Side-chain substitutions in a nanobody designed against a DUF4158 domain-containing protein

The target was a DUF4158 domain-containing protein from Actinomycetes, possibly a single domain of it: MTSIERTAYPQFKRLTSARVLHAFFTPTAEETDWAQELARSPQALFALALALKCFQKMARFPSPEEISQVVVDHVRRCLGLAEDVEPDHRAASTAKWHRKKIRARQAWSMTSPGPG

The starting binder was a 123-residue nanobody (VHH): QVQLQESGGGLVQAGGSLRLSCTASGRTDDVNAMGWFRQAPGKEREFVATVSTWINKTDYADSVKGRFTISRDNAKNTVYLQMNSLKPEDTAVYYCAAGRSSRSLRGGINVYWGQGTQVTVSS

Predicted structure:
Amino acid sequence: MTSIERTAYPQFKRLTSARVLHAFFTPTAEETDWAQELARSPQALFALALALKCFQKMARFPSPEEISQVVVDHVRRCLGLAEDVEPDHRAASTAKWHRKKIRARQAWSMTSPGPG
Amino acid sequence: QVQLQESGGGLVQAGGSLRLSCTASGRTDDVNAMGWFRQAPGKEREFVATVSTWINKTDYADSVKGRFTISRDNAKNTVYLQMNSLKPEDTAVYYCAAGRSSRSLRGGINVYWGQGTQVTVSS
């Protein structure tokens, strides 16, 4: 109980305010372009963008069940994806490849990985 | 491979309108951007407009903003360029382009090209 309140894991329970969503979970134009170059479908694009923003904030990749629906809905809206597009987290090889690409991107930025 | 078929070019008086169409076929699963470029005689090919096929994103060259509108019909794998208030300087061969992003199209990286359609605007 109390350890959840002092760890990075509960960060999703605290990530509901509009200010936090805007500051930490809004893909930039450059990030969107990067994700478009890599993704093979709109569902994969959505999943890749979510994974990137979560990694930047938390320095880890949360499971799909951990990501609050408010964050998911925010990213969908920012990207302009249709309402029925859901992130495709199901293909294990695709998720592994996405994580590899995200880690490489964040290392190349020459800035600290940004747990915000 | 991706194949692109343009249509809708022709001869039109200045001030008139034309609508170009481009239909994509083949392996279009990872095509996320389509657009139009043009090349006038003696000039380099230049960007006109792009639209993402997955996300809500369009871009226009400054020279065509307010006169041209790009749109898409994803069910038909088709993009359209509505060209209004045409000027003689719009005369060119218009090429459909397809790729993974607007950036890739504008950078010429991994781009599929159509054969082009002539647009001629007379005064």

The site comprised the target's helical residues T32, D33, Q36, E37, P42, L45 and R77 to L79, and its loop residues A39 to S41, G80 and L81. In the starting binder's CDR2, W54 lay against target A39 to P42 and L45, I55 against Q36, L79 and L81, and K57 paired with D33. CDR3 made polar contacts, mainly around target D33 and E37. Residues are numbered sequentially along each chain, without an antibody numbering scheme. All structures and outcomes described here were computed predictions, and none was measured. Each mutant was made from the best design at that point, called the baseline, and compared with it.

The first mutant carried N56R in CDR2, where the asparagine had rested against target G80. It ranked better and became the baseline. R56 kept that contact, hydrogen-bonded to the backbone of target R77 and formed a main-chain hydrogen bond with L79, while binder W54 lost touch with A39. The longer side chain probably helped by reaching backbone carbonyls exposed at the end of a target helix.

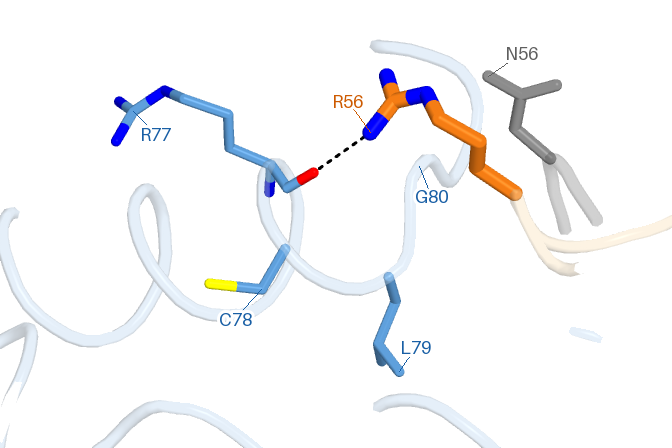
N56R beside target R77 to G80, with the old side chain in gray, the new one in orange and target residues in blue. Here and below, any dashes link polar atoms that lie close in one sampled model; some don't hold up in repeat predictions, and the text doesn't count them.

N32S/K57R/R100H altered all three CDRs. Binder N32 had grazed target Q36, K57 had formed a salt bridge with D33, and R100 had bonded to the E37 backbone while lying against the positively charged R40. The combination ranked better and was carried forward. S32 hydrogen-bonded to Q36, R57 kept the salt bridge and reached target A29 and T32, and H100 bonded to the backbone of Q36, E37 and A39. Binder D30 also paired with target R40, and W54 regained A39. Relief of repulsion near R40 may have contributed, but no substitution could be credited alone.

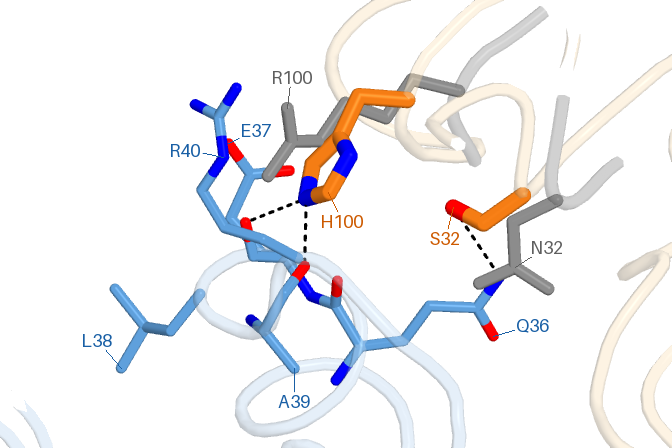
R100H and N32S with target Q36 to R40.

H100L replaced the histidine that lay against target E37 and bonded to the surrounding backbone. This mutant ranked worse. Leucine only brushed Q36 and E37, and the contacts of binder S32 with Q36, I55 with L45 and R56 with R77 lapsed. This stretch of backbone appeared to favor a hydrogen-bonding partner, which an aliphatic side chain cannot be.

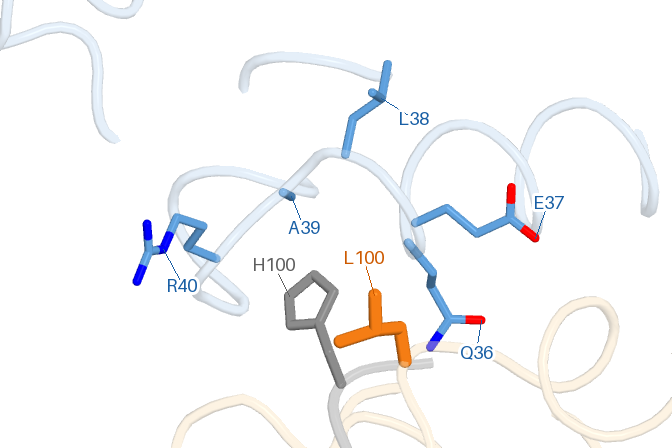
H100L with target Q36 to R40.

R57Q removed the charge from a residue that had paired with target D33 and touched A29 and T32. The ranking was essentially unchanged, and the baseline kept R57. Glutamine hydrogen-bonded to D33, while binder S32 lost its main-chain bond to Q36. A neutral polar contact could apparently stand in for the salt bridge.

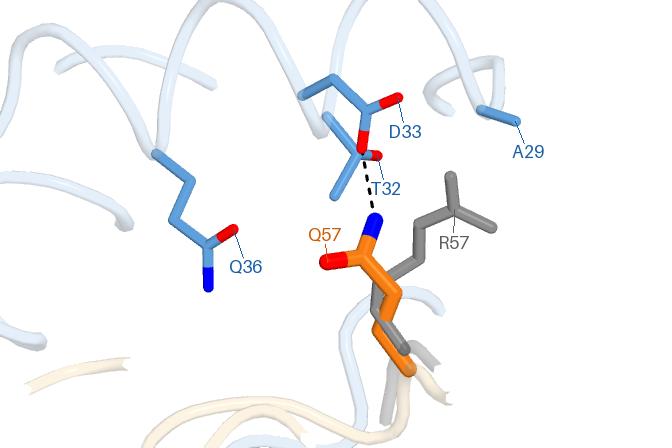
R57Q with target A29, T32, D33 and Q36.

In S52Y/H100R/S101K, the replaced residues had hydrogen-bonded to target Q36, to the backbone around E37 and to E37 itself, respectively. The mutant ranked far worse. It could not be placed reliably on the target, so its contacts were unknown. Crowding at binder position 52 and added positive charge near target R40 were both possible causes.

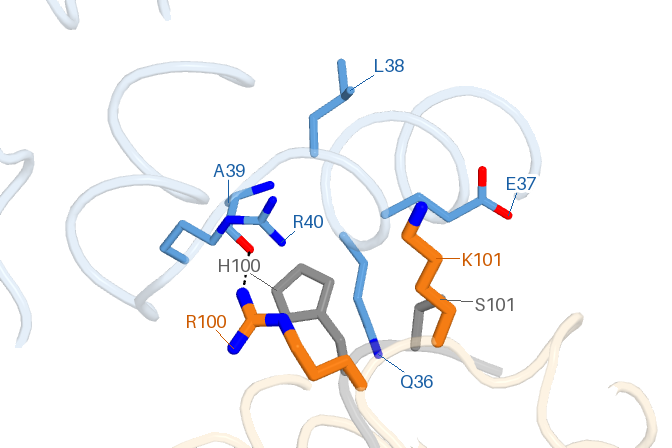
H100R and S101K with target Q36 to R40.

A33T changed a CDR1 alanine that had no consistent contact with the target. It ranked better, and threonine was retained in the baseline. Binder T33 hydrogen-bonded to target Q36, and the H100 main chain gained a bond to the same residue, although the salt bridge from binder D30 to R40 was lost. The added hydroxyl probably extended the polar network around Q36.

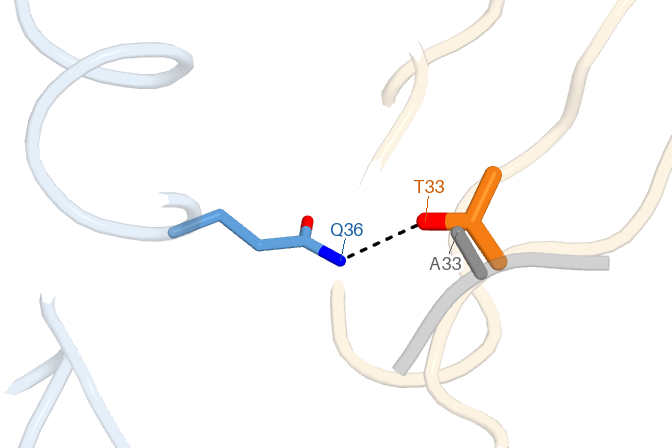
A33T with target Q36.

T53L/R57L/G107L introduced three leucines. Of the old residues, only R57 had steadily engaged the target, through its salt bridge with D33. The mutant ranked better, and all three substitutions entered the baseline. L57 settled against target T32, D33 and Q36, whereas L53 and L107 made no lasting contact. Hydrogen bonds to Q36 from binder T33 and the S32 main chain disappeared. Close packing against the helix may have outweighed the lost polar contacts, although indirect effects of the other two leucines could not be excluded.

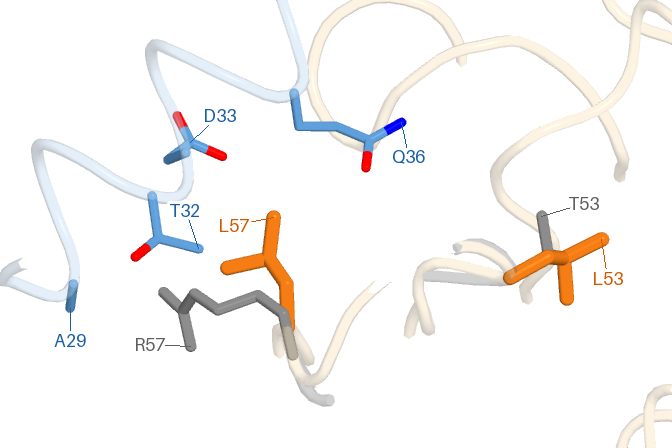
R57L and T53L with target A29, T32, D33 and Q36.

H100R restored the original arginine in place of the histidine bonded to target Q36, E37 and A39. The reversion ranked worse. Arginine still reached the backbone of E37 and A39, but lost the bonds to Q36 and brought its charge close to R40. Binder S32 and S101 also lost hydrogen bonds, though T33 regained its own. Repulsion and a poorer fit around Q36 probably explained the preference for histidine.

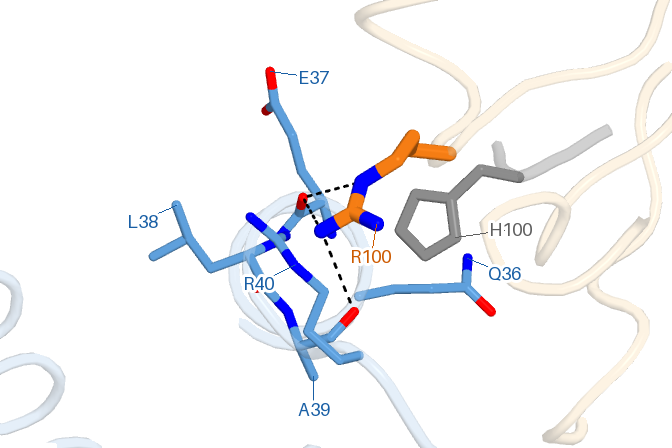
H100R with target Q36 to R40.

W54L shrank the CDR2 side chain that had covered target A39, R40, S41, P42 and L45. The result was a far worse ranking. Leucine reached only S41 and P42, and binder S32 lost its hydrogen bond to Q36. Hydrophobicity alone seemed insufficient here, with the broad indole ring needed to span the loop and the adjoining helix.

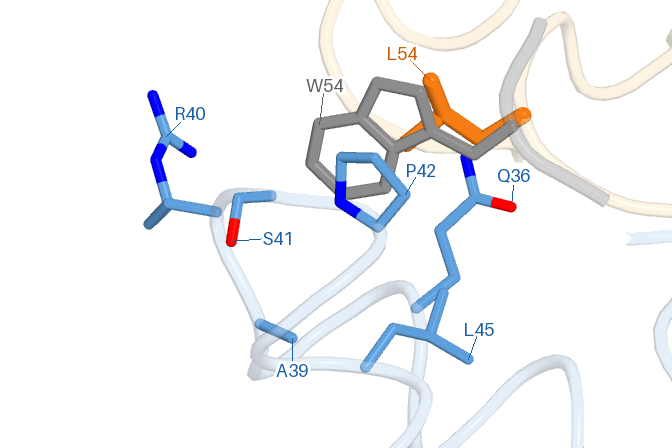
W54L with target Q36, A39 to P42 and L45.

L57F put an aromatic ring where leucine had lain against target T32, D33 and Q36. It ranked far worse than the baseline. Phenylalanine kept contact only with D33, suggesting that a large, rigid ring could not follow the helix surface as leucine did.

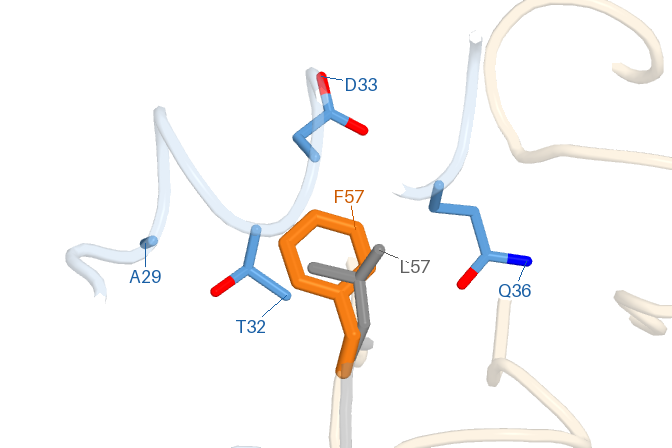
L57F with target A29, T32, D33 and Q36.

S52G/L57I/S101I replaced the serines bonded to target Q36 and E37, together with the leucine lying along the same helix. This mutant ranked far worse. Neither G52 nor I57 held a steady contact, and I101 touched E37 without a hydrogen bond. Binder R56 exchanged its bonds to target R77, C78 and L79 for bonding to the G80 backbone. CDR2 had probably shifted, but the responsible substitution could not be identified.

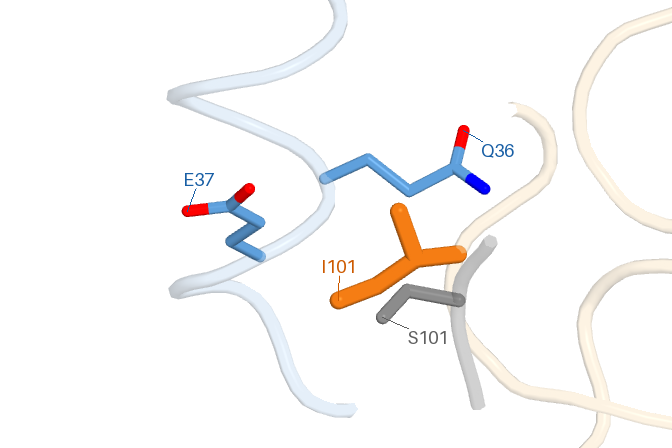
S101I with target Q36 and E37.

With L57Y, tyrosine took the place of the leucine beside target T32, D33 and Q36. The ranking was far worse. Y57 found no stable contact, and hydrogen bonds to Q36 from binder S32, S52 and the H100 main chain were lost. As with phenylalanine, the ring appeared too bulky for the position, and here it seemed to disturb the neighboring polar network as well.

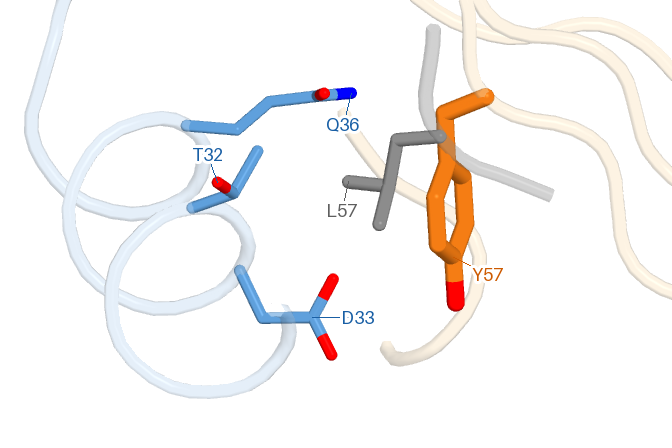
L57Y with target T32, D33 and Q36.

S32L/S101N/R103V changed the binder serines that bonded to target Q36 and E37, and an arginine that leaned on E37. It ranked far worse, and the prediction yielded no dependable arrangement of the complex. Loss of the small hydroxyl side chains was a plausible cause, but there were no contacts from which to confirm it.

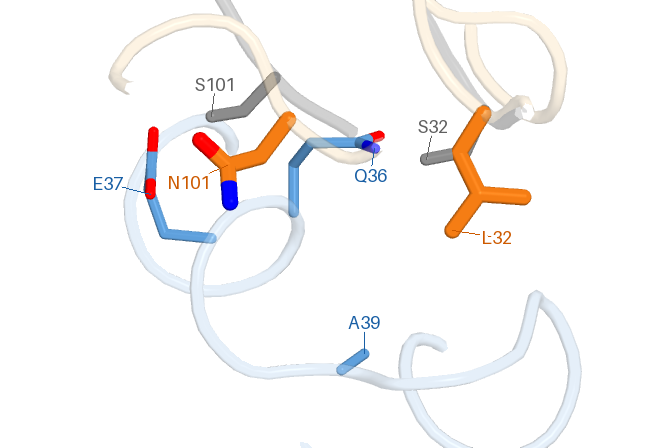
S101N and S32L, laid onto the baseline's pose, with target Q36, E37 and A39.

Before the substitutions T33Y/I55P/H100D, binder T33 had lightly touched target Q36, I55 had sat among L45, L79 and L81, and H100 had bonded to Q36, E37 and A39. The mutant ranked far worse, and its position on the target was uncertain. Proline could have distorted CDR2, aspartate could have been repelled by E37, and tyrosine could have crowded Q36, but these effects were not separated.

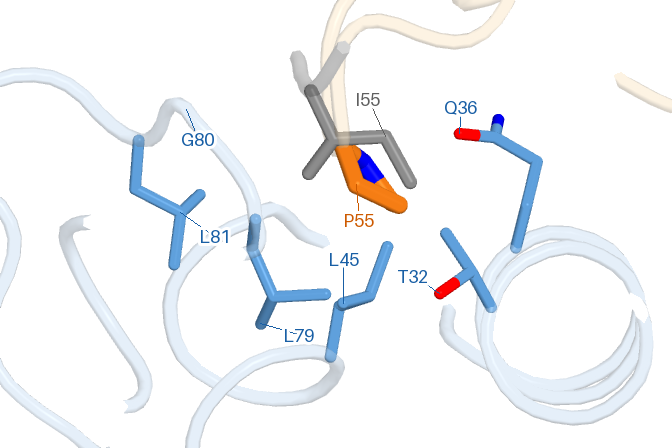
I55P, laid onto the baseline's pose, with target T32, Q36, L45 and L79 to L81.

S52G/I55H/R103Q altered residues that had contacted target Q36, the leucine cluster of L45, L79 and L81, and E37, respectively. A far worse ranking followed, with no well-defined binding geometry. A polar histidine would be expected to suit the leucines poorly, although either of the other substitutions might also have contributed.

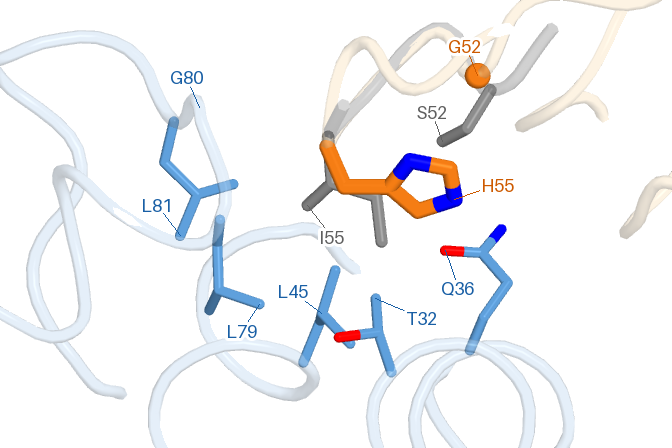
I55H and S52G with target T32, Q36, L45 and L79 to L81.

S32D/T33I/H100G changed binder residues gathered around target Q36, to which S32 and H100 had hydrogen-bonded and which T33 had grazed. This combination ranked far worse. No trustworthy model of the complex emerged, so disruption of the polar contacts around Q36 remained only a likely explanation.

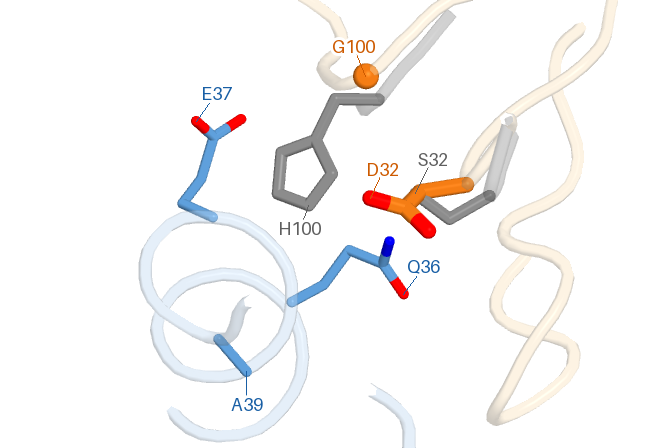
H100G and S32D, laid onto the baseline's pose, with target Q36, E37 and A39.

L57E/S101G/S104I replaced the leucine against target T32, D33 and Q36, the serine bonded to E37, and another serine in marginal contact with E37. The mutant ranked worse. E57 hydrogen-bonded to Q36 but sat near the like charge of D33, G101 made only faint contact, and I104 rested on E37. Binder S102 gained a bond to Q36 as S32 lost its own, while I55 left target L45 and R56 lost its bond to C78. Charge repulsion and the missing S101 hydroxyl may together have outweighed the new contacts.

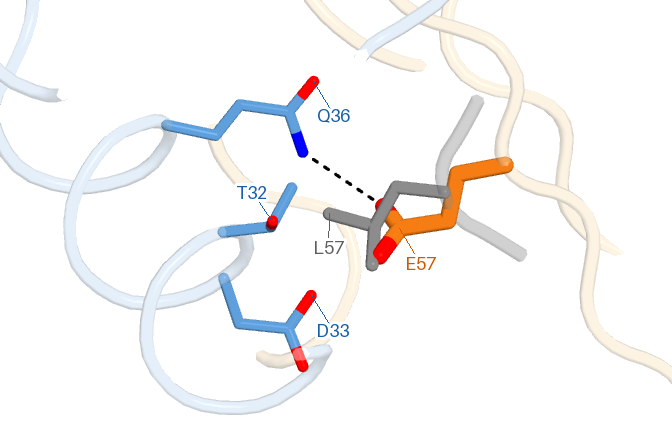
L57E with target T32, D33 and Q36.

S52R lengthened the small CDR2 side chain that had hydrogen-bonded to target Q36. It ranked far worse. Arginine kept a bond to Q36 and added a salt bridge with target D33, and binder T33 also bonded to Q36. However, R56 lost its bonds to the backbone of target R77, C78 and L79. Accommodating the larger residue probably displaced CDR2, at a cost that the local gains did not repay.

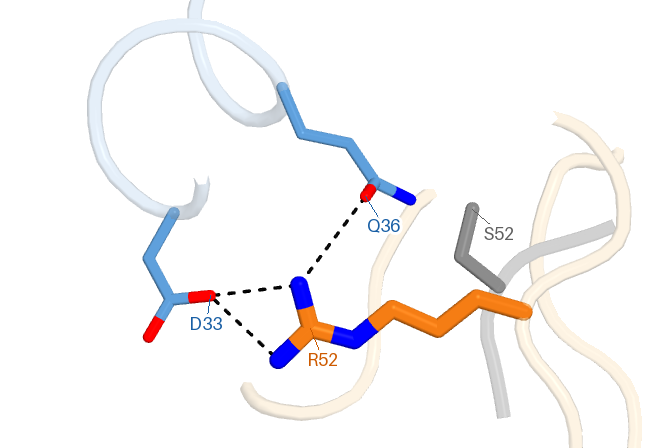
S52R with target D33 and Q36.

The best design overall carried N32S/A33T/T53L/N56R/K57L/R100H/G107L. It ranked far better than the starting nanobody, and its interface was predicted with confidence. Its sequence was: QVQLQESGGGLVQAGGSLRLSCTASGRTDDVSTMGWFRQAPGKEREFVATVSLWIRLTDYADSVKGRFTISRDNAKNTVYLQMNSLKPEDTAVYYCAAGHSSRSLRLGINVYWGQGTQVTVSS

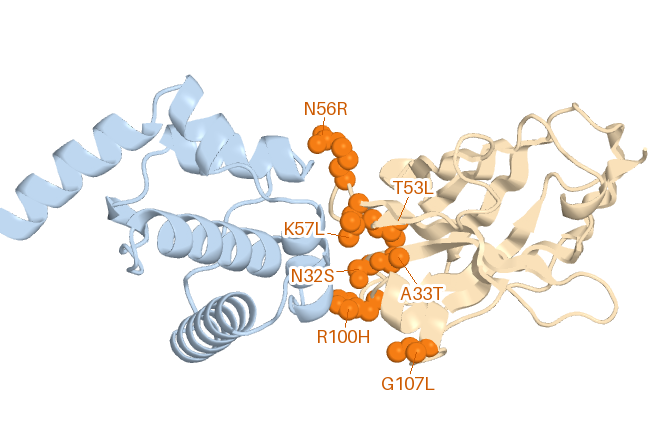
The whole final complex, with the target in pale blue, the binder in pale orange and side chains that differ from the start as orange spheres.

Taken together, the predictions favored a closely fitted CDR2. They preferred a broad tryptophan at binder position 54 over target A39 to P42 and L45, and an arginine at 56 reaching the target backbone around R77 to L79. Isoleucine at 55 supplied a hydrophobic partner for the target's leucine cluster, and leucine at 57 fitted against target T32, D33 and Q36 without needing a salt bridge. Around target Q36 and E37, they favored compact hydrogen-bonding residues, namely histidine at binder position 100 and serines at 32, 52 and 101, with threonine at 33 nearby and R103 resting on E37. Support for binder positions 32, 55, 101 and 103 came only from modelled contacts and combined substitutions, and the contributions of L53 and L107 remained unresolved.

The predictions disfavored leucine at 54, aromatic rings at 57, bulk at 52, and leucine or arginine at 100. They also suggested avoiding positive charge beside target R40 and, less certainly, negative charge beside target D33 and E37. A new salt bridge did not improve predicted binding when it came at the expense of the hydrogen bonds between binder R56 and the target backbone.